Side chains at the interface of a minibinder and a LuxR-type domain

A phenylalanine near the C-terminus of the target lay against the second and third helices of a 93-residue minibinder. The target was an HTH luxR-type domain-containing protein from Bacillales, possibly one domain of it, and the ring belonged to a nonpolar patch bordered by charged side chains. The structures and binding outcomes described here all came from computational prediction, and none was measured.

Target sequence: MVEACELSEREKQILDALIRGMSTKELALSLHISAYTVQDHIKSIFVKTGVSSRRDLVWRLFSRFGVV

Starting binder sequence: SPAERKFARLQRALDEVERLVEASKGQPPAERMDTLISLMVDIFSLELVVDSLPIKDKRAVRRFRRQAKRTFQQAARMHGEAAVEHAALLAQQ

A model of the two together, with the target as the first chain:
Amino acid sequence: MVEACELSEREKQILDALIRGMSTKELALSLHISAYTVQDHIKSIFVKTGVSSRRDLVWRLFSRFGVV
Amino acid sequence: SPAERKFARLQRALDEVERLVEASKGQPPAERMDTLISLMVDIFSLELVVDSLPIKDKRAVRRFRRQAKRTFQQAARMHGEAAVEHAALLAQQ
């Protein structure tokens, strides 16, 4: 269970891109992977972070550190 | 214990992220912005792991979290500064 919370390098790349406002299609093209694979990574990020939407994820990240 | 050993690795990783935030000052503003976002993601990822560990030393966890918050806030401020510098350079074209 402890290891399940750590973001993979690919998941960190995807989170980085989500913060920058990239669409899943743009992200898939940028990383040279399918949109399906991007969606699977996003789902994994949601499970690990306990959020249910991209907006909630970005808000959770910045609000956690007192930036917003 | 395994949890304390993992926590020690996370502490070293956070120390390294802090050094890299400072080192980013030597990068051109566009690259610096990219570096700083990546480092903010790293800090967030480290805290997710710490949140999942049953660390008994509450003082060490509080110190880690204060350091992570400080470093993230520094990276966010420096990102904003790099963005202003980058925009100014683009306006000179």
């Amino acid at each position: 269970m402890v290891e399940a919370c750590e973001l993979s390098e690919r998941e960190k790349q995807i989170l980085d891109a989500l913060i920058r406002g990239m669409s899943t299609k743009e992200l898939a093209l940028s990383l040279h992977i399918s949109a399906y694979t991007v969606q699977d990574h996003i789902k994994s990020i949601f499970v690990k972070t306990g959020v249910s939407s991209r907006r909630d994820l970005v808000w959770r990240l910045f609000s956690r550190f007192g930036v917003v | 214990s395994p949890a304390e050993r993992k926590f020690a690795r996370l502490q070293r990783a956070l120390d390294e992220v802090e050094r890299l935030v400072e080192a980013s000052k030597g990068q051109p503003p566009a690259e610096r912005m990219d570096t700083l976002i990546s480092l903010m993601v790293d800090i967030f990822s480290l805290e997710l792991v710490v949140d999942s560990l049953p660390i008994k030393d509450k003082r060490a966890v509080r110190r880690f979290r204060r350091q992570a918050k400080r470093t993230f806030q520094q990276a966010a401020r420096m990102h904003g500064e790099a963005a202003v510098e980058h925009a100014a350079l683009l306006a000179q074209q």

That phenylalanine was the target's Phe65. Binder helix 2 supplied most of the interface, helix 3 covered Phe65 and its neighbours, and helix 1 added salt bridges through Lys6. Each mutant was made from, and compared with, the current lead, meaning the best binder up to that point.

Mutating alanine 76 to phenylalanine, in helix 3, gave a mutant that scored far above the starting design. The alanine had reached only the target's Val67, whereas the ring lay against both Val67 and Phe62, and binder Gln73 also gained contact with Val67. The larger side chain probably covered nonpolar surface that a methyl group had left exposed. This mutant became the current lead.

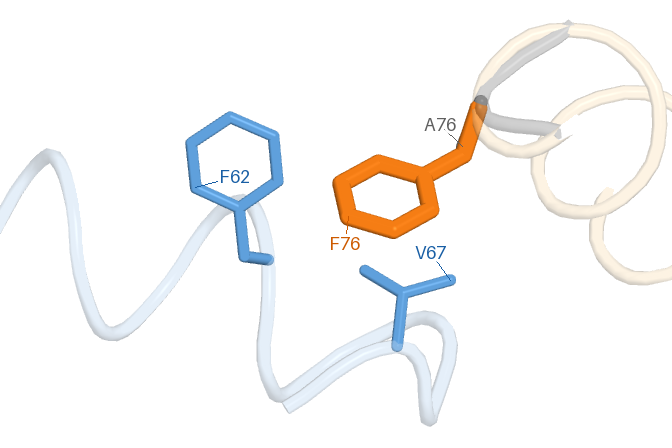
Alanine 76 to phenylalanine, with the old side chain in gray, the new one in orange, and target Phe62 and Val67 in blue. Throughout, dashed lines are the polar contacts of just the one model drawn; the text follows the consensus of the predictions, so the two can differ.

Isoleucine 37 to tyrosine and glutamate 47 to glutamine, both in helix 2, were together predicted to be strongly deleterious. Ile37 had rested on target Asp16 and Arg20, while Glu47 had formed a salt bridge with target Arg64 and touched Phe65. The mutant could not be placed reliably on the target. Tyrosine may have been too bulky for its place, but the two effects could not be separated.

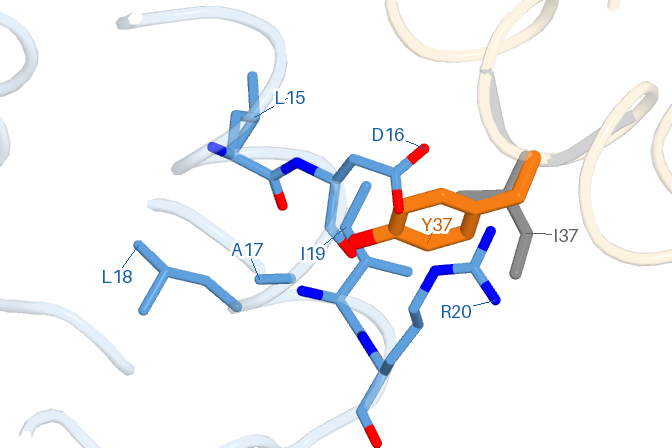
Isoleucine 37 to tyrosine, overlaid on the earlier design's pose, near target Asp16, Ile19 and Arg20.

Serine 38 to lysine, in helix 2, scored above the current lead and was carried forward. Both side chains only grazed target Asp16, so the contacts did not explain the gain. A positive charge near that carboxylate could have helped at a distance, as could lysine's greater tendency to form a helix.

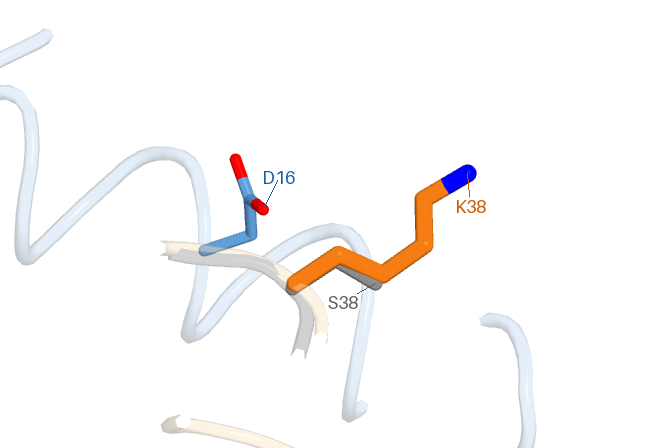
Serine 38 to lysine, beside target Asp16.

A mutant combining serine 52 to leucine in helix 2 with alanine 68 to methionine in helix 3 scored far below the current lead. Position 52 still touched target Cys5, and position 68 still only brushed Phe65. Elsewhere, binder Met40 gained contact with target Leu61 and Phe62, while binder Phe44 parted from Arg64, Ser45 parted from Leu7, and Asp34 lost its backbone hydrogen bond to Arg20. The added bulk may have shifted helix 2 on the target.

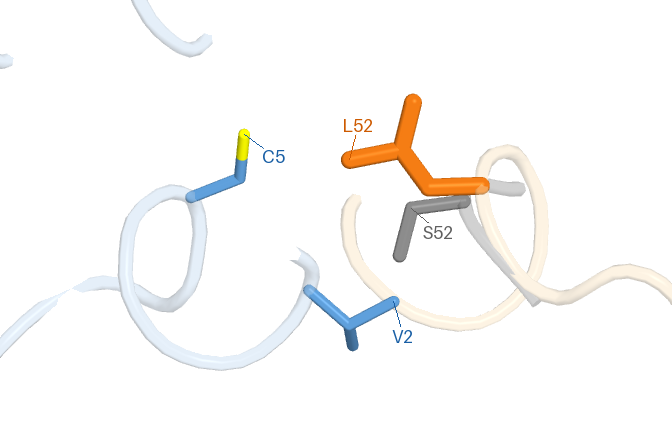
Serine 52 to leucine, with target Val2 and Cys5.

Serine 45 to aspartate in helix 2, made with leucine 53 to isoleucine in the following loop, was predicted to be deleterious. Ser45 had touched target Leu7. The aspartate kept that contact, hydrogen-bonded to the Leu7 backbone, reached target Glu6 and formed a salt bridge with Lys12. Neither residue at position 53 held a steady contact. However, binder Lys6 lost its salt bridge to target Glu6, and binder Asp34 its backbone hydrogen bond to Arg20. These losses, or the cost of partly burying a charge, may have outweighed the new bonds.

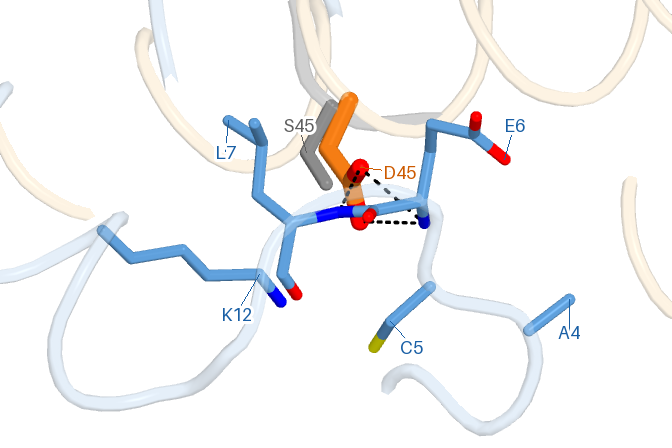
Serine 45 to aspartate, with target Glu6, Leu7 and Lys12.

On its own, phenylalanine 44 to methionine scored far below the current lead. From the middle of helix 2, the ring had spanned target Leu15, Thr49, Leu61, Arg64 and Phe65. Methionine kept Leu61 and Phe65 and reached Ile19 but gave up the rest, and binder Phe72 lost contact with Leu61. A slender, flexible chain apparently could not replace the broad ring, although both are hydrophobic.

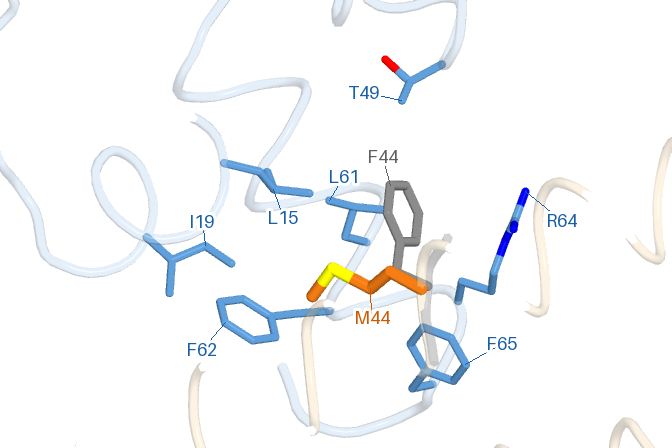
Phenylalanine 44 to methionine, among target Leu15, Ile19, Thr49, Leu61, Arg64 and Phe65.

Proline 2 to arginine in helix 1, together with glutamate 47 to serine in helix 2, was predicted to be beneficial, and both mutations entered the current lead. Position 2 had no lasting target contact before or after. Ser47 only skimmed target Arg64 and Phe65, so the glutamate's salt bridge to Arg64 was dispensable in this combination. No new contact accounted for the gain, and neither mutation could be credited alone.

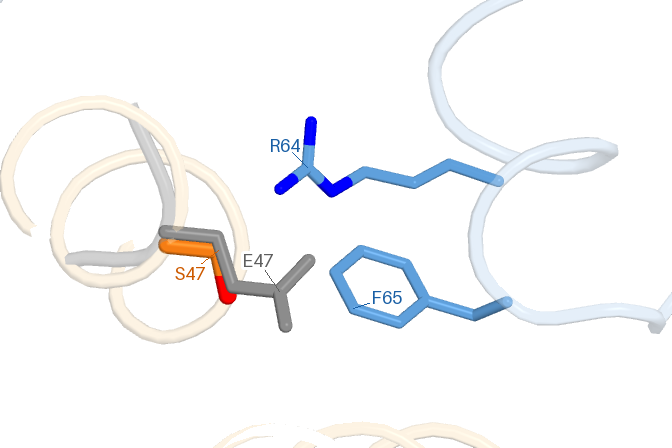
Glutamate 47 to serine, next to target Arg64 and Phe65.

Aspartate 34 to serine, early in helix 2, was predicted to be neutral, and the current lead kept its aspartate. The backbone hydrogen bond to target Arg20 persisted, while another hydrogen bond to that arginine replaced the salt bridge. An uncharged polar partner seemed to serve about as well as a charged one.

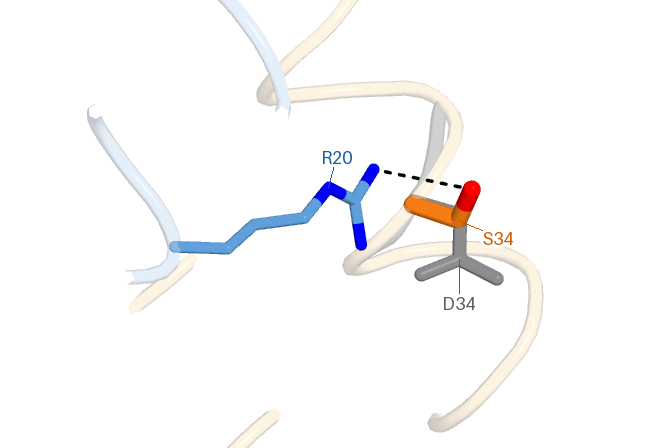
Aspartate 34 to serine, with target Arg20.

With valine 49 to arginine in helix 2 and lysine 69 to leucine in helix 3, the binder scored far below the current lead. Val49 had lain against target Glu6, and Lys69 against Phe65. Arginine might have been expected to pair with the glutamate, but the prediction gave no dependable arrangement of the complex, leaving the new contacts and the cause unknown.

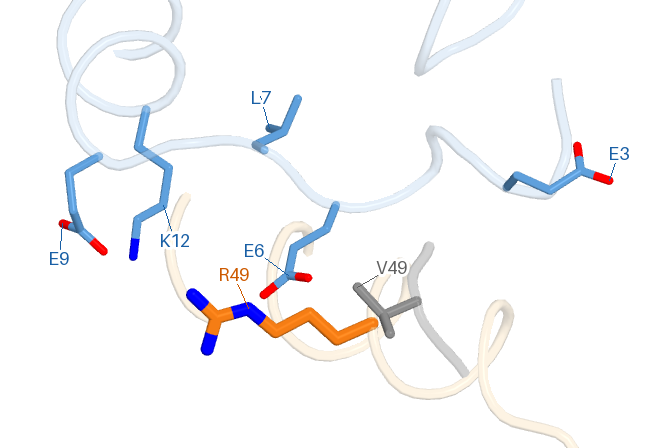
Valine 49 to arginine, near target Glu3, Glu6, Glu9 and Lys12.

The pairing of aspartate 42 to tyrosine, in helix 2, with lysine 69 to phenylalanine was predicted to be strongly deleterious. Asp42 had formed a salt bridge with target Lys12, which tyrosine could not reproduce, and Lys69 had flanked target Phe65. The mutant's placement was too uncertain to show where either ring went. Loss of the charge pair was one plausible cause, and crowding was another.

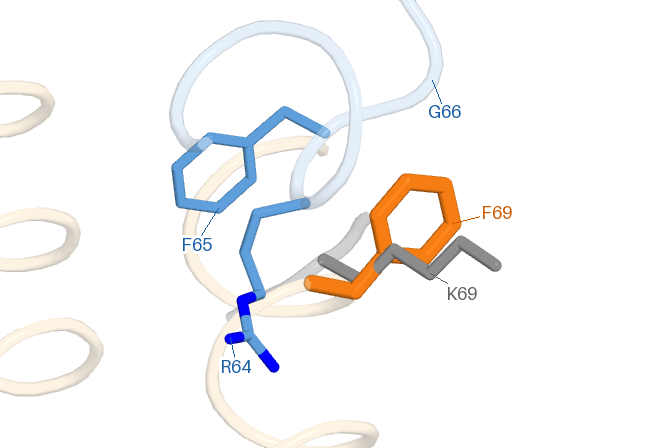
Lysine 69 to phenylalanine, with target Arg64, Phe65 and Gly66.

Changing valine 41 to glutamine and phenylalanine 44 to valine produced a mutant that scored far below the current lead. Val41 had fitted against target Lys12, Leu15 and Asp16, one helical turn from Phe44, which shared Leu15 with it. No trustworthy binding mode emerged. Making one side chain polar and shrinking the other probably undermined the nonpolar centre of the interface, in keeping with the earlier sensitivity of position 44.

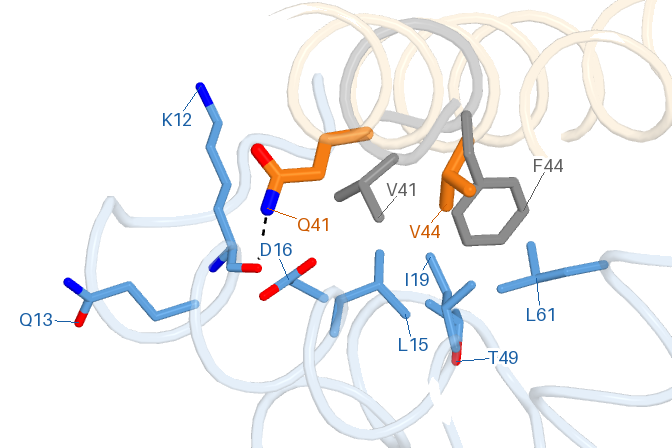
Phenylalanine 44 to valine and valine 41 to glutamine, among target Lys12, Leu15, Asp16, Thr49 and Leu61.

Lysine 69 to methionine, made alone, scored about level with the current lead and was not retained. Methionine leaned on target Phe65 as lysine had. This suggested that the contact relied on the long, flexible chain and did not require a positive charge.

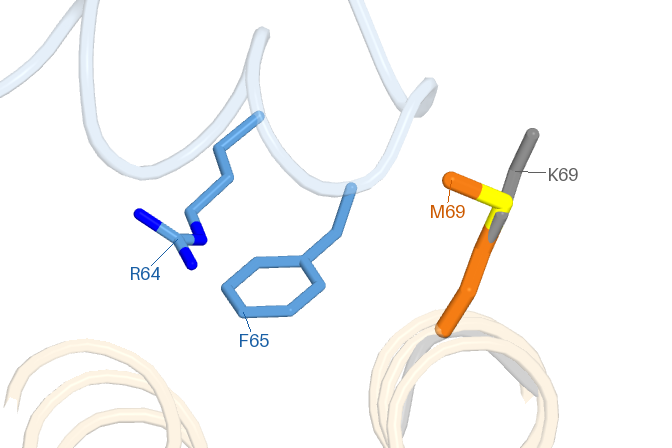
Lysine 69 to methionine, beside target Arg64 and Phe65.

Leucine 48 to methionine in helix 2, with phenylalanine 72 to leucine in helix 3, was predicted to be highly deleterious. Leu48 had touched target Leu7, and Phe72 had sat among target Leu61, Phe62, Phe65 and Val67. Although both replacements were hydrophobic, the mutant had no well-defined position on the target. Leucine may have been too small to stand in for the ring, but neither mutation was tested alone.

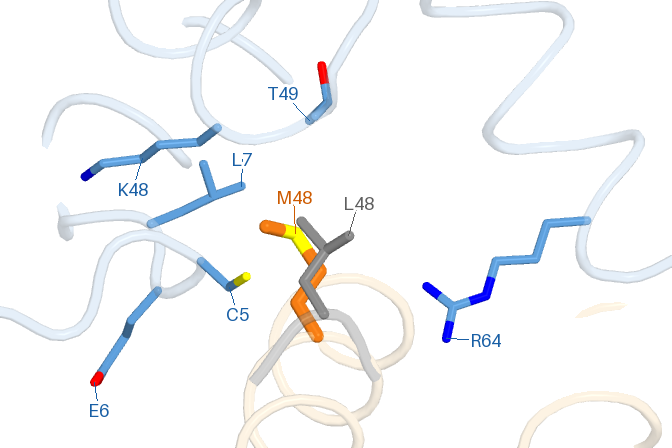
Leucine 48 to methionine, near target Cys5, Leu7, Lys48 and Thr49.

The single mutation of leucine 48 to arginine scored far below the current lead. Arginine left target Leu7, touched Thr49 and hydrogen-bonded to the backbone of target Cys5 and Lys48. Binder Ser45 also lost contact with Lys12, and binder Gln73 with Val67. The hydrogen bonds probably did not repay the cost of putting a charge where a nonpolar side chain had fitted.

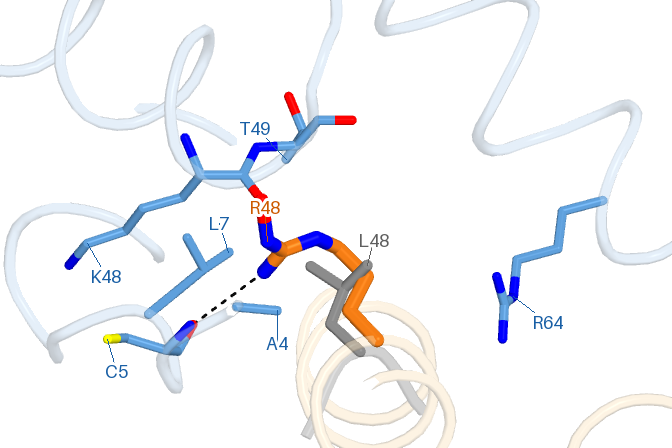
Leucine 48 to arginine, with target Cys5, Leu7, Lys48 and Thr49.

A mutant carrying aspartate 42 to asparagine and lysine 69 to arginine scored far below the current lead. Arg69 stayed against target Phe65, but Asn42 lost the salt bridge to target Lys12 and held no steady contact. Binder Ser45 came away from Leu7 and Lys12, Asp34 lost its backbone hydrogen bond to Arg20, and Met40 met target Leu61 and Phe62. Since position 69 had tolerated methionine, the missing charge at 42 was the likelier cause, though this was not isolated.

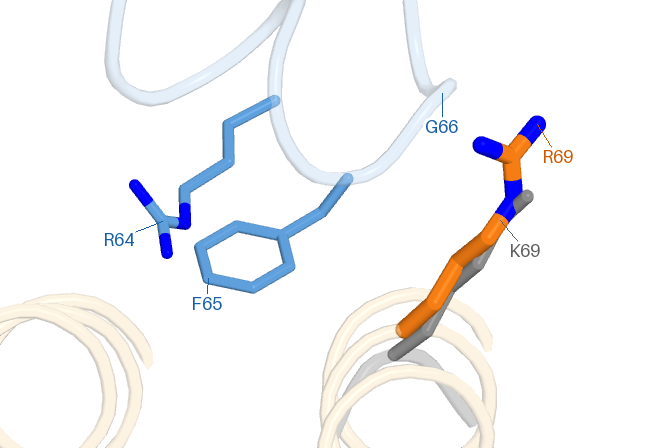
Lysine 69 to arginine, near target Arg64, Phe65 and Gly66.

Leucine 53 to asparagine, in the loop after helix 2, was predicted to be deleterious. Leucine had made only glancing contact with target Glu3, and asparagine did likewise with Met1 and Val2. Farther away, binder Asp34 lost its backbone hydrogen bond to Arg20, Ser45 and Gln73 separated from target Leu7 and Val67 respectively, and binder Met40 reached Phe62. The effect may have been indirect, through the loop's positioning of the helices.

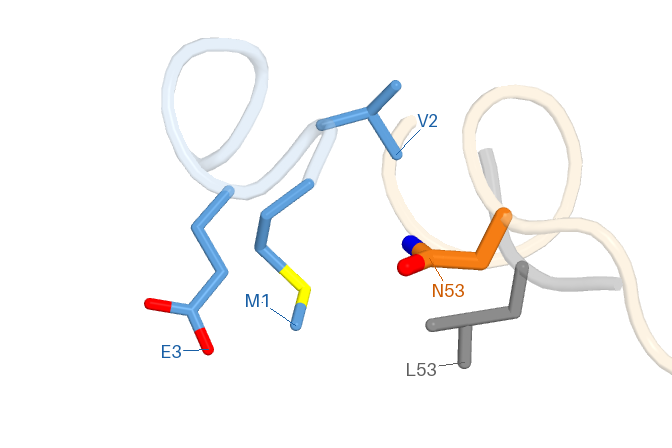
Leucine 53 to asparagine, with target Met1, Val2 and Glu3.

Valine 49 to lysine in helix 2, combined with glutamine 73 to phenylalanine in helix 3, scored far below the current lead. Lys49 touched target Glu6 as valine had, without forming a salt bridge, and binder Lys6 lost its own bridge to that glutamate. Phe73 kept contact with target Val67 but could not make glutamine's hydrogen bond to the Phe65 backbone. Either polar loss could have contributed.

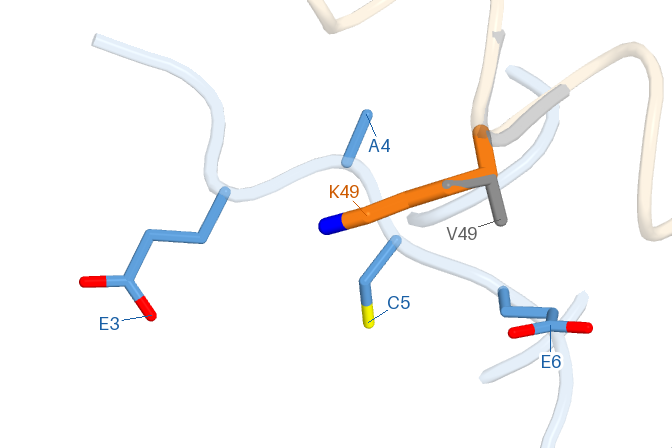
Valine 49 to lysine, near target Glu3, Cys5 and Glu6.

The best design overall carried proline 2 to arginine, serine 38 to lysine, glutamate 47 to serine and alanine 76 to phenylalanine. It scored far above the starting design, and its interface was predicted with confidence.

Final binder sequence: SRAERKFARLQRALDEVERLVEASKGQPPAERMDTLIKLMVDIFSLSLVVDSLPIKDKRAVRRFRRQAKRTFQQAFRMHGEAAVEHAALLAQQ

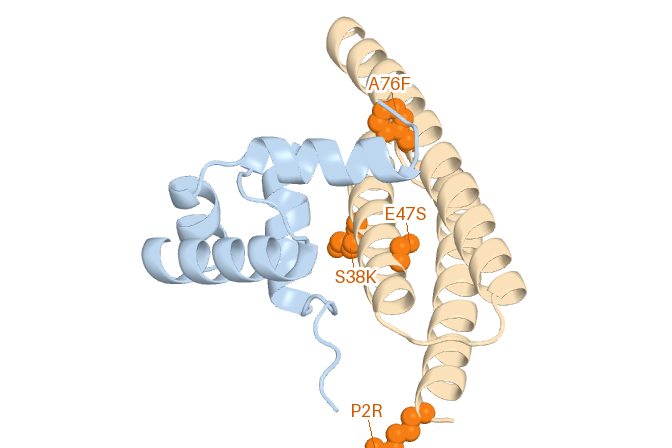
The whole final complex, with the target in pale blue, the binder in pale orange and the side chains that differ from the start as orange spheres.

Against this target, the predictions favored an aromatic core made of binder Phe44, Phe72 and Phe76, covering the surface around target Leu15, Leu61, Phe62, Phe65 and Val67. Single mutations supported the rings at 44 and 76, while the case for 72 rested on its contacts and a double mutant. Beside this core, they favored leucine at binder position 48 against target Leu7. Compact nonpolar residues at binder positions 37, 41 and 49 also appeared suitable, although these were changed only in pairs.

At the rim, the predictions favored keeping binder Asp42 opposite target Lys12 and binder Gln73 on the Phe65 backbone, again on evidence from double mutants. Lysine was preferred to serine at binder position 38, position 34 accepted aspartate or serine, and position 69 accepted lysine or methionine. Serine suited position 47, at least alongside binder Arg2. The changes to avoid, by these predictions, were replacing the ring at 44 with a slimmer side chain, putting arginine at 48, and putting asparagine in the loop at 53. Extra polar bonds were no guarantee of better predicted binding, since the mutants that added them at positions 45 and 48 both scored below the current lead.